Side-chain changes in a minibinder for a glycosyl hydrolase

The target is a glycosyl hydrolase from an Ignavibacteria bacterium.

Target sequence: MKNFTASILLFISFLTVTNSYSQWTQSSSGINGGNVKCMAAGGSSVYAGTNLYGVYKSTDNGVTWFQTSLNNRTVYSLVVSGSNIYAGTSLYGLYISSNNGDSWIQTSLILR

Starting binder: HLTQEERDRRQAKRVRKHTARRLGVPLRDLVVLVFRDDNGKLQYNATDMDSGISYHVEVVRDDDPDSDEIEIEIERLEN

The two are predicted to dock like this:
């Protein structure tokens, strides 16, 4: 019973994130959120990598999304490992957050 | 006392609530993106997931962060 309830809540949370992703990309045609290119989950947070507007983070299952300090890059790839998040960007290399997306540093891996 | 991050999350949810009420749409259908403009001020894009319509929302007055009393301006974004 509890496992069934937990599965339903996880499914509902997944649908919320999926619906937010679809509506966000369709309705934000390059204005402020750009197109979402990738997503990754870690801990209780979901992260979205966008075209031109960096990374957005949600801590409420995709209901509200906050733009992080990585806010001016196209992010094609996101990987979450513990509290570390790796963001692969177009033309500006790899960015790493060691604090769940609260701040970001550009590494020496720069693609020129 | 709440951190700035916690205050910002509460404000985003308050914006969501007021926007849904003003538009006459169910709260569950409204998703909010929060970003900063060039002046560092928080701005909000709200999307009605049922209709697919997006709106820009700006808080023009926030008298008390522990209160539901905020003033918002809403502009429908072009498709």
């Amino acid at each position: 019973m509890k496992n069934f309830t937990a599965s339903i809540l996880l499914f509902i949370s997944f649908l919320t994130v999926t619906n937010s992703y679809s509506q966000w990309t369709q309705s934000s045609s390059g204005i402020n959120g750009g197109n979402v290119k990738c997503m990754a989950a870690g801990g209780s947070s979901v992260y979205a990598g966008t075209n031109l507007y960096g990374v957005y983070k949600s801590t409420d299952n995709g209901v509200t999304w906050f733009q992080t300090s990585l806010n001016n890059r196209t992010v094609y790839s996101l990987v979450v490992s513990g509290s570390n998040i790796y963001a692969g960007t177009s033309l500006y290399g790899l960015y790493i957050s060691s604090n769940n997306g609260d701040s970001w540093i550009q590494t020496s891996l720069i693609l020129r | 006392h709440l951190t700035q991050e916690e205050r910002d999350r509460r404000q985003a949810k308050r914006v969501r609530k007021h926007t849904a009420r003003r538009l006459g749409v169910p709260l569950r259908d409204l998703v909010v993106l929060v970003f900063r403009d060039d002046n560092g001020k928080l701005q909000y894009n709200a999307t009605d997931m049922d209709s697919g319509i997006s709106y820009h929302v700006e808080v023009v007055r926030d008298d008390d962060p522990d209160s539901d009393e905020i003033e918002i301006e809403i502009e429908r974004l072009e498709n």

Nothing here is measured in the laboratory; all structures and effects on binding are model predictions.

The first mutant is F35→D. In the binder's first strand, F35 rests against target N32 and Q67. In simulations of the complex, this mutant binds far less favorably than the parent sequence. No reliable pose emerges, perhaps because a short, charged aspartate cannot replace the ring's broad contact.

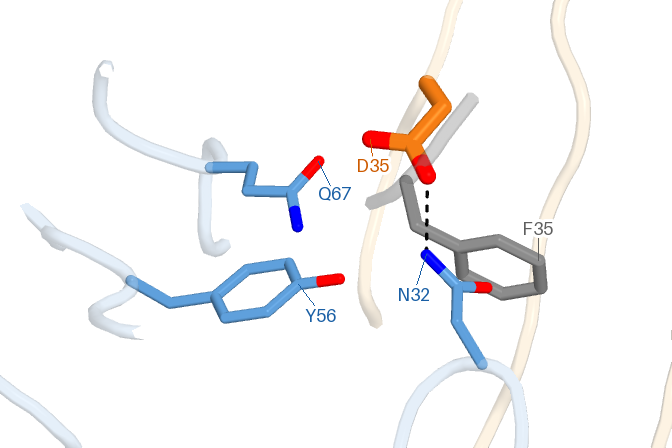
F35→D beside target N32, Y56 and Q67, with the old side chain gray, the new one orange and target residues blue. Each close-up shows one of several predicted models, with close polar atoms joined by dashes; some don't hold up in repeat predictions, and the text doesn't count them.

Next comes V34→F. Binder V34 forms backbone hydrogen bonds with target W65 and Q67 and leans on F66. The mutant is expected to bind about as well as the parent, which is retained. It docks differently, however, with a backbone hydrogen bond to target Y56, so the tie does not show that a ring fits the original site.

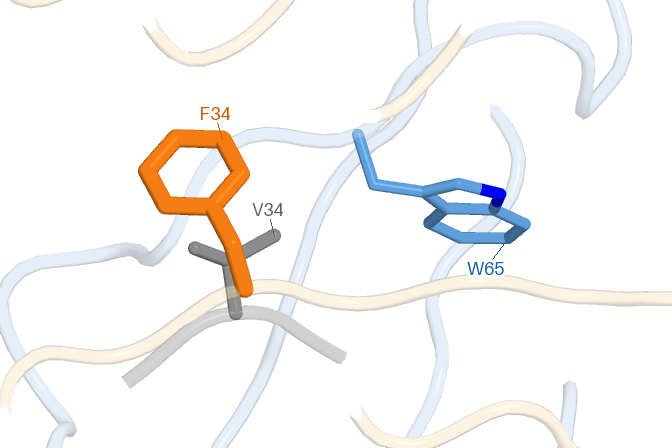
V34→F near target W65, with the old binder overlaid on the new pose.

Another mutant combines L33→K, M49→H and S54→T. Strand residue L33 contacts target W24, Y56 and W65, loop residue M49 meets target N19 and Q23, and S54 grazes target S27. This binder is predicted to rank far below the parent. Its placement is uncertain. Putting a charge among aromatic rings could be costly, but no change is isolated.

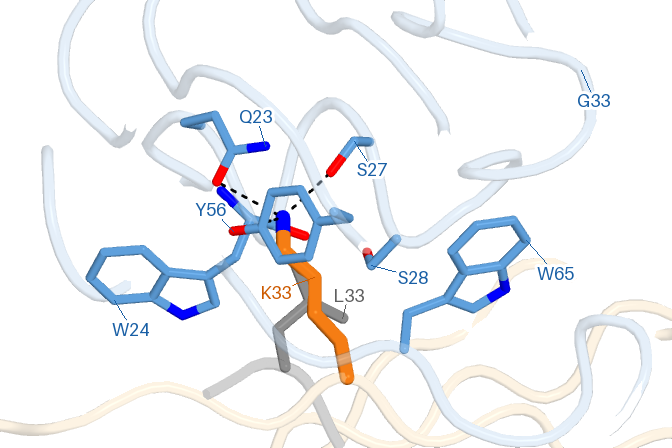
L33→K near target W24, Y56 and W65.

L30→F, F35→H and N45→L come together. Binder L30 and N45 only brush target V63 and N32, respectively, while F35 lies against N32 and Q67. The modelled mutant binds far less favorably than the parent. It finds no dependable pose; a more polar ring at 35 may contribute, as may either companion change.

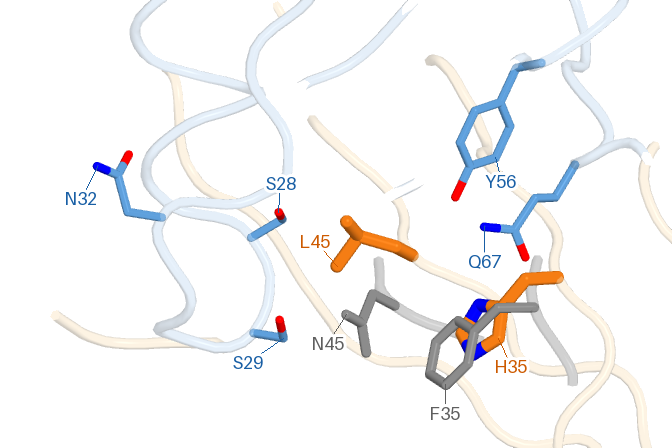
F35→H and N45→L near target N32, Y56 and Q67.

A12→I, L33→S and V34→P follow. A12, in the binder's first helix, sits against target T64 and F66; L33 meets the target's aromatic cluster, and V34 pairs with its strand. Binding is expected to be much weaker than the parent's. No convincing complex forms. Proline lacks the amide hydrogen used in strand pairing and serine offers little nonpolar surface, though their effects cannot be separated from A12→I.

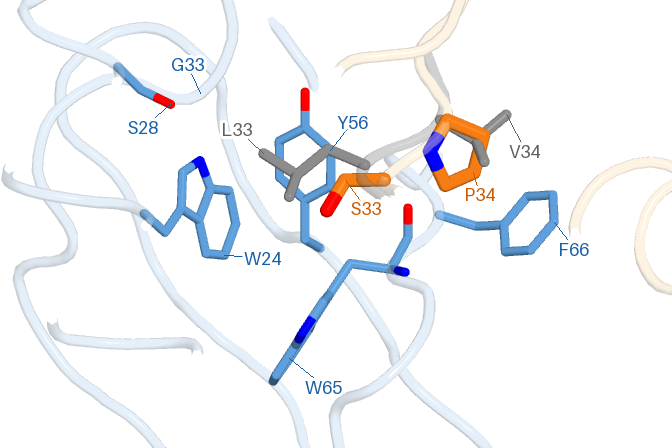
L33→S and V34→P near target Y56, W65 and F66, overlaid on the earlier pose.

Now consider R9→H, V31→M and V32→I. The binder's helical R9 lies on target F66, V31 skims target S20, G62, V63 and W65, and V32 pairs its backbone with V63 and W65. The mutant is predicted to rank above the parent and becomes the new parent sequence. H9 keeps the F66 contact and adds a hydrogen bond to target T59, M31 reaches W65, and I32 preserves the pairing. The added bond may help, but this comparison cannot apportion credit.

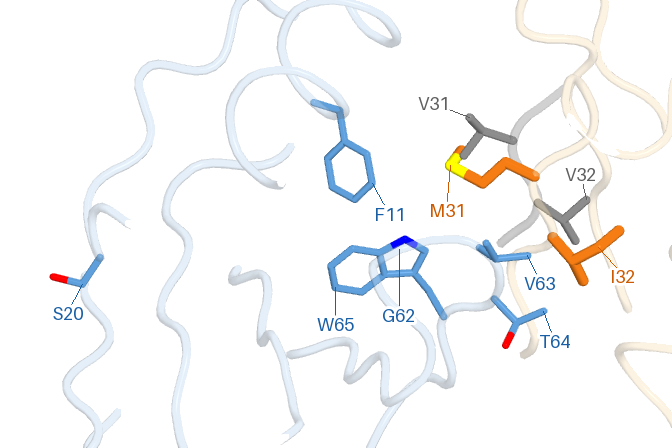
V31→M and V32→I near target V63, T64 and W65.

R16→K, L30→D and I53→F are tried together. Binder R16 rests on target V63, L30 scarcely reaches it, and I53 has no lasting target contact. In simulations, the mutant binds far less favorably than the parent. It has no trustworthy pose, and these few contacts do not explain why.

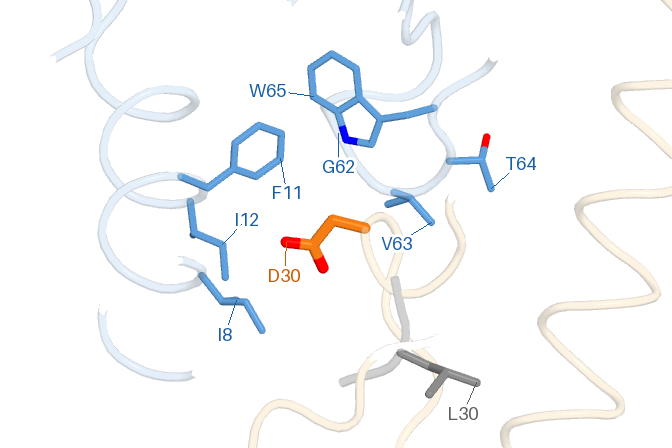
L30→D near target G62, V63 and T64, overlaid on the earlier pose.

F35→I replaces the binder ring lying against target N32 and Q67. The mutant is expected to bind much less tightly than the parent. The binder shifts, and I35 meets target I31 instead. Binder K13 gains a salt bridge to target D60, but the H9 hydrogen bond and L33's contact with target W65 disappear. Hydrophobicity alone seems insufficient at 35.

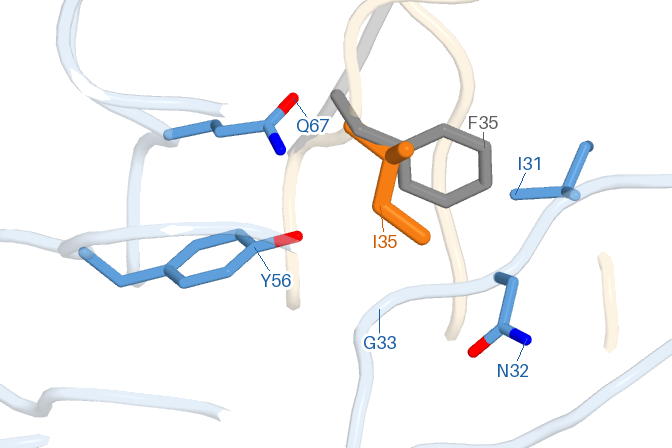
F35→I near target I31, N32 and Q67, with the old binder overlaid on the new pose.

F35→Q alters the same contact with target N32 and Q67. This binder is predicted to rank far below the parent. The pose moves, and Q35 retains only Q67. Together with aspartate and isoleucine, this suggests that the site favors a broad, flat ring.

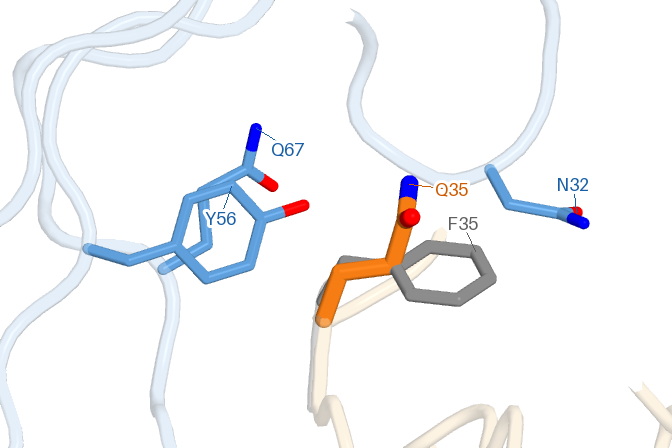
F35→Q beside target N32, Y56 and Q67.

V34→L lengthens the binder residue that pairs with target W65 and Q67 and touches F66. Modelled binding is far less favorable than the parent's. No clear pose is found. Valine's branching next to the backbone favors a strand, and leucine may fit this paired geometry poorly.

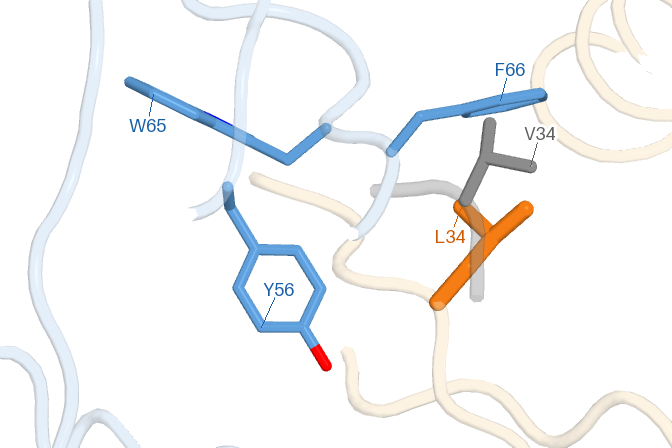
V34→L near target Y56, W65 and F66.

M31→V restores the binder's original residue where methionine lies on target W65. The mutant is expected to bind more tightly than the parent, and replaces it. The pose shifts, V31 only grazes target G62, V63 and W65, and binder L77 leaves target I31. These contacts do not explain the gain, but the reversal points to R9→H, V32→I or both as the source of the earlier improvement.

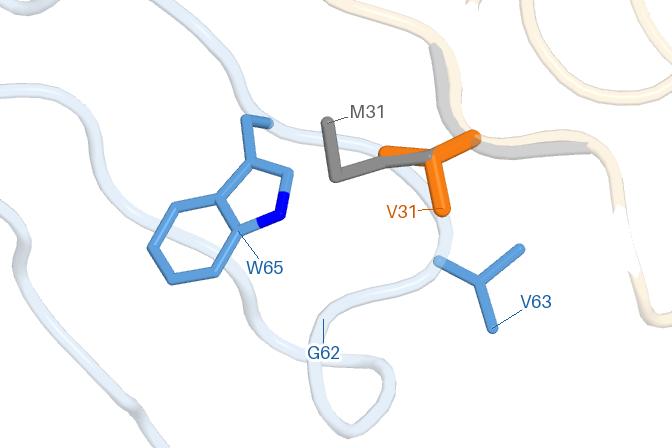
M31→V near target G62, V63 and W65, with the old binder overlaid on the new pose.

M49→E changes a binder loop residue resting on target Q23. The mutant is predicted to rank below the parent. E49 nevertheless keeps that contact and hydrogen-bonds to target N19, S20 and the Q23 backbone. These bonds may not repay the cost of stripping water from a carboxylate.

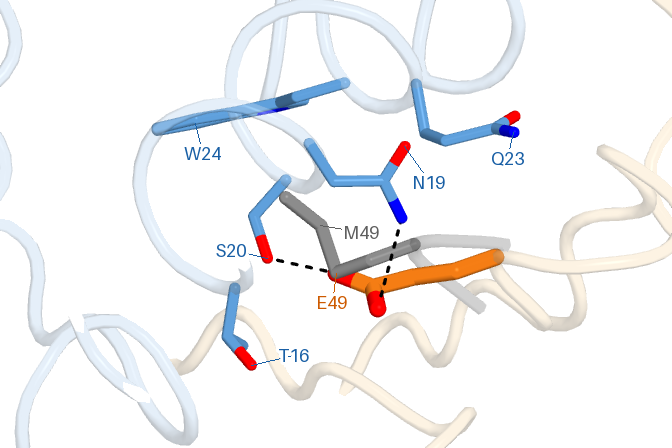
M49→E beside target N19, S20 and Q23.

L33→F enlarges the binder side chain touching target W24, G33, Y56 and W65. In simulations, it binds far more favorably than the parent and is carried forward. In a shifted pose, F33 trades W24 for target G34. Binder N45 gains a hydrogen bond to the backbone of target N32, and binder L77 returns to target I31. A flat ring probably fits well between the target's aromatics and its glycines, whose lack of side chains allows close approach.

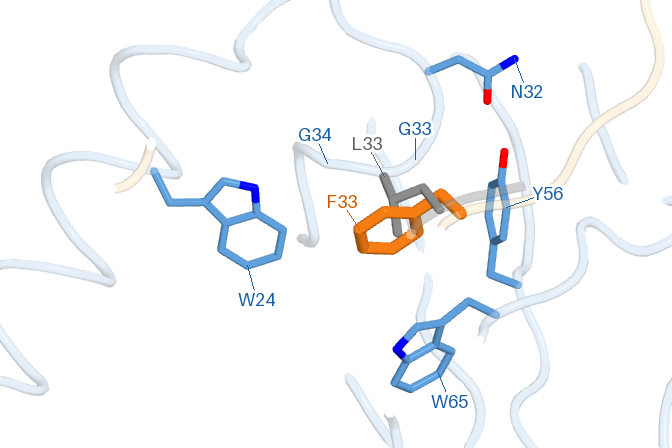
L33→F among target G33, G34, Y56 and W65.

V31→A trims a binder residue in faint contact with target G62, V63 and W65. It is expected to bind about as well as the parent, so valine stays. A31 still brushes G62 and V63, while binder K13 loses target T64 and its salt bridge to D60. Neither that bridge nor bulk at 31 seems essential.

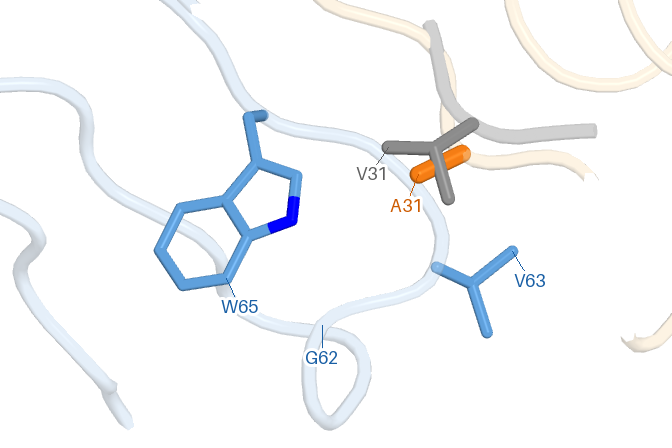
V31→A near target G62, V63 and W65.

F33→Y adds a hydroxyl to the binder ring lying against target G33, G34, Y56 and W65. The mutant is predicted to rank below the parent. The binder shifts, leaving Y33 on target I31 and W65. Binder F35 and N45 both lose target N32, and L77 loses I31. The site may lack room or a partner for the hydroxyl.

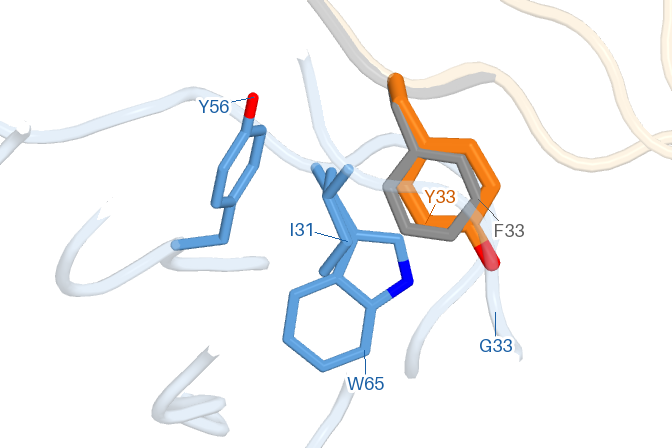
F33→Y near target I31, G33, Y56 and W65, with the old binder overlaid on the new pose.

V34→N places a polar side chain where the binder pairs with target W65 and Q67 and touches F66. Computed binding is far less favorable than the parent's. No pose is well defined. Asparagine is a poor strand former and probably a poor partner for F66.

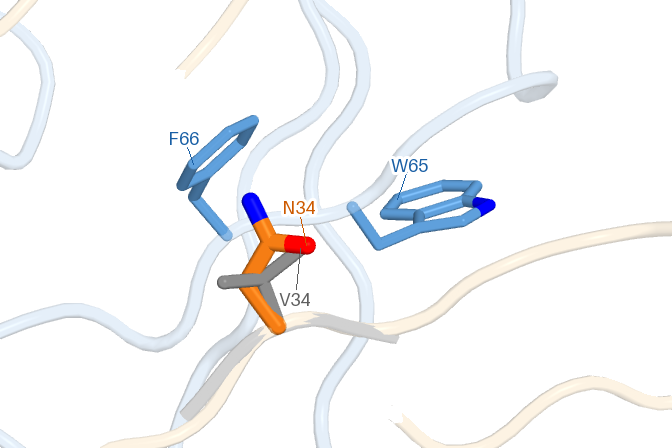
V34→N near target W65 and F66, overlaid on the earlier pose.

The best design carries R9→H, V32→I and L33→F. It is predicted to bind far better than the starting binder, with a confidently modelled interface.

Final binder: HLTQEERDHRQAKRVRKHTARRLGVPLRDLVIFVFRDDNGKLQYNATDMDSGISYHVEVVRDDDPDSDEIEIEIERLEN

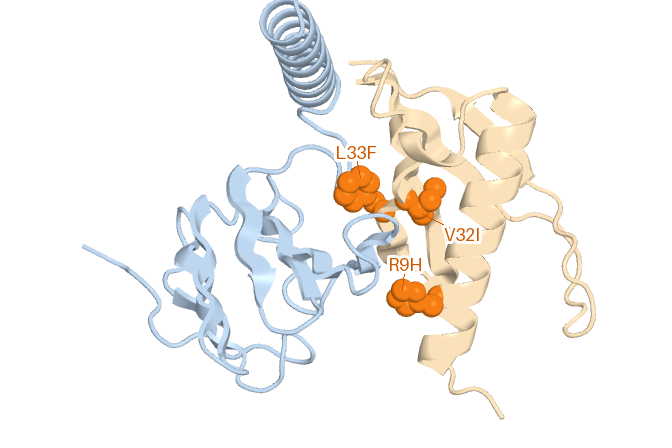
The final complex, with the target pale blue, the binder pale orange and side chains that differ from the start as orange spheres.

For this target, the predictions favor a binder strand whose residues 32 and 34 pair through their backbones with target V63, W65 and Q67. They favor phenylalanine at binder 33, against target G33, G34, Y56 and W65; valine at 34, against F66; and phenylalanine at 35, against N32 and Q67. The binder's helix covers target T64 and F66 and reaches T59 through H9, although H9 and I32 are supported only as a pair. Binder 31 does best small, as valine or alanine. The predictions argue against tyrosine at 33, leucine or asparagine at 34, aspartate, isoleucine or glutamine at 35, and glutamate at 49.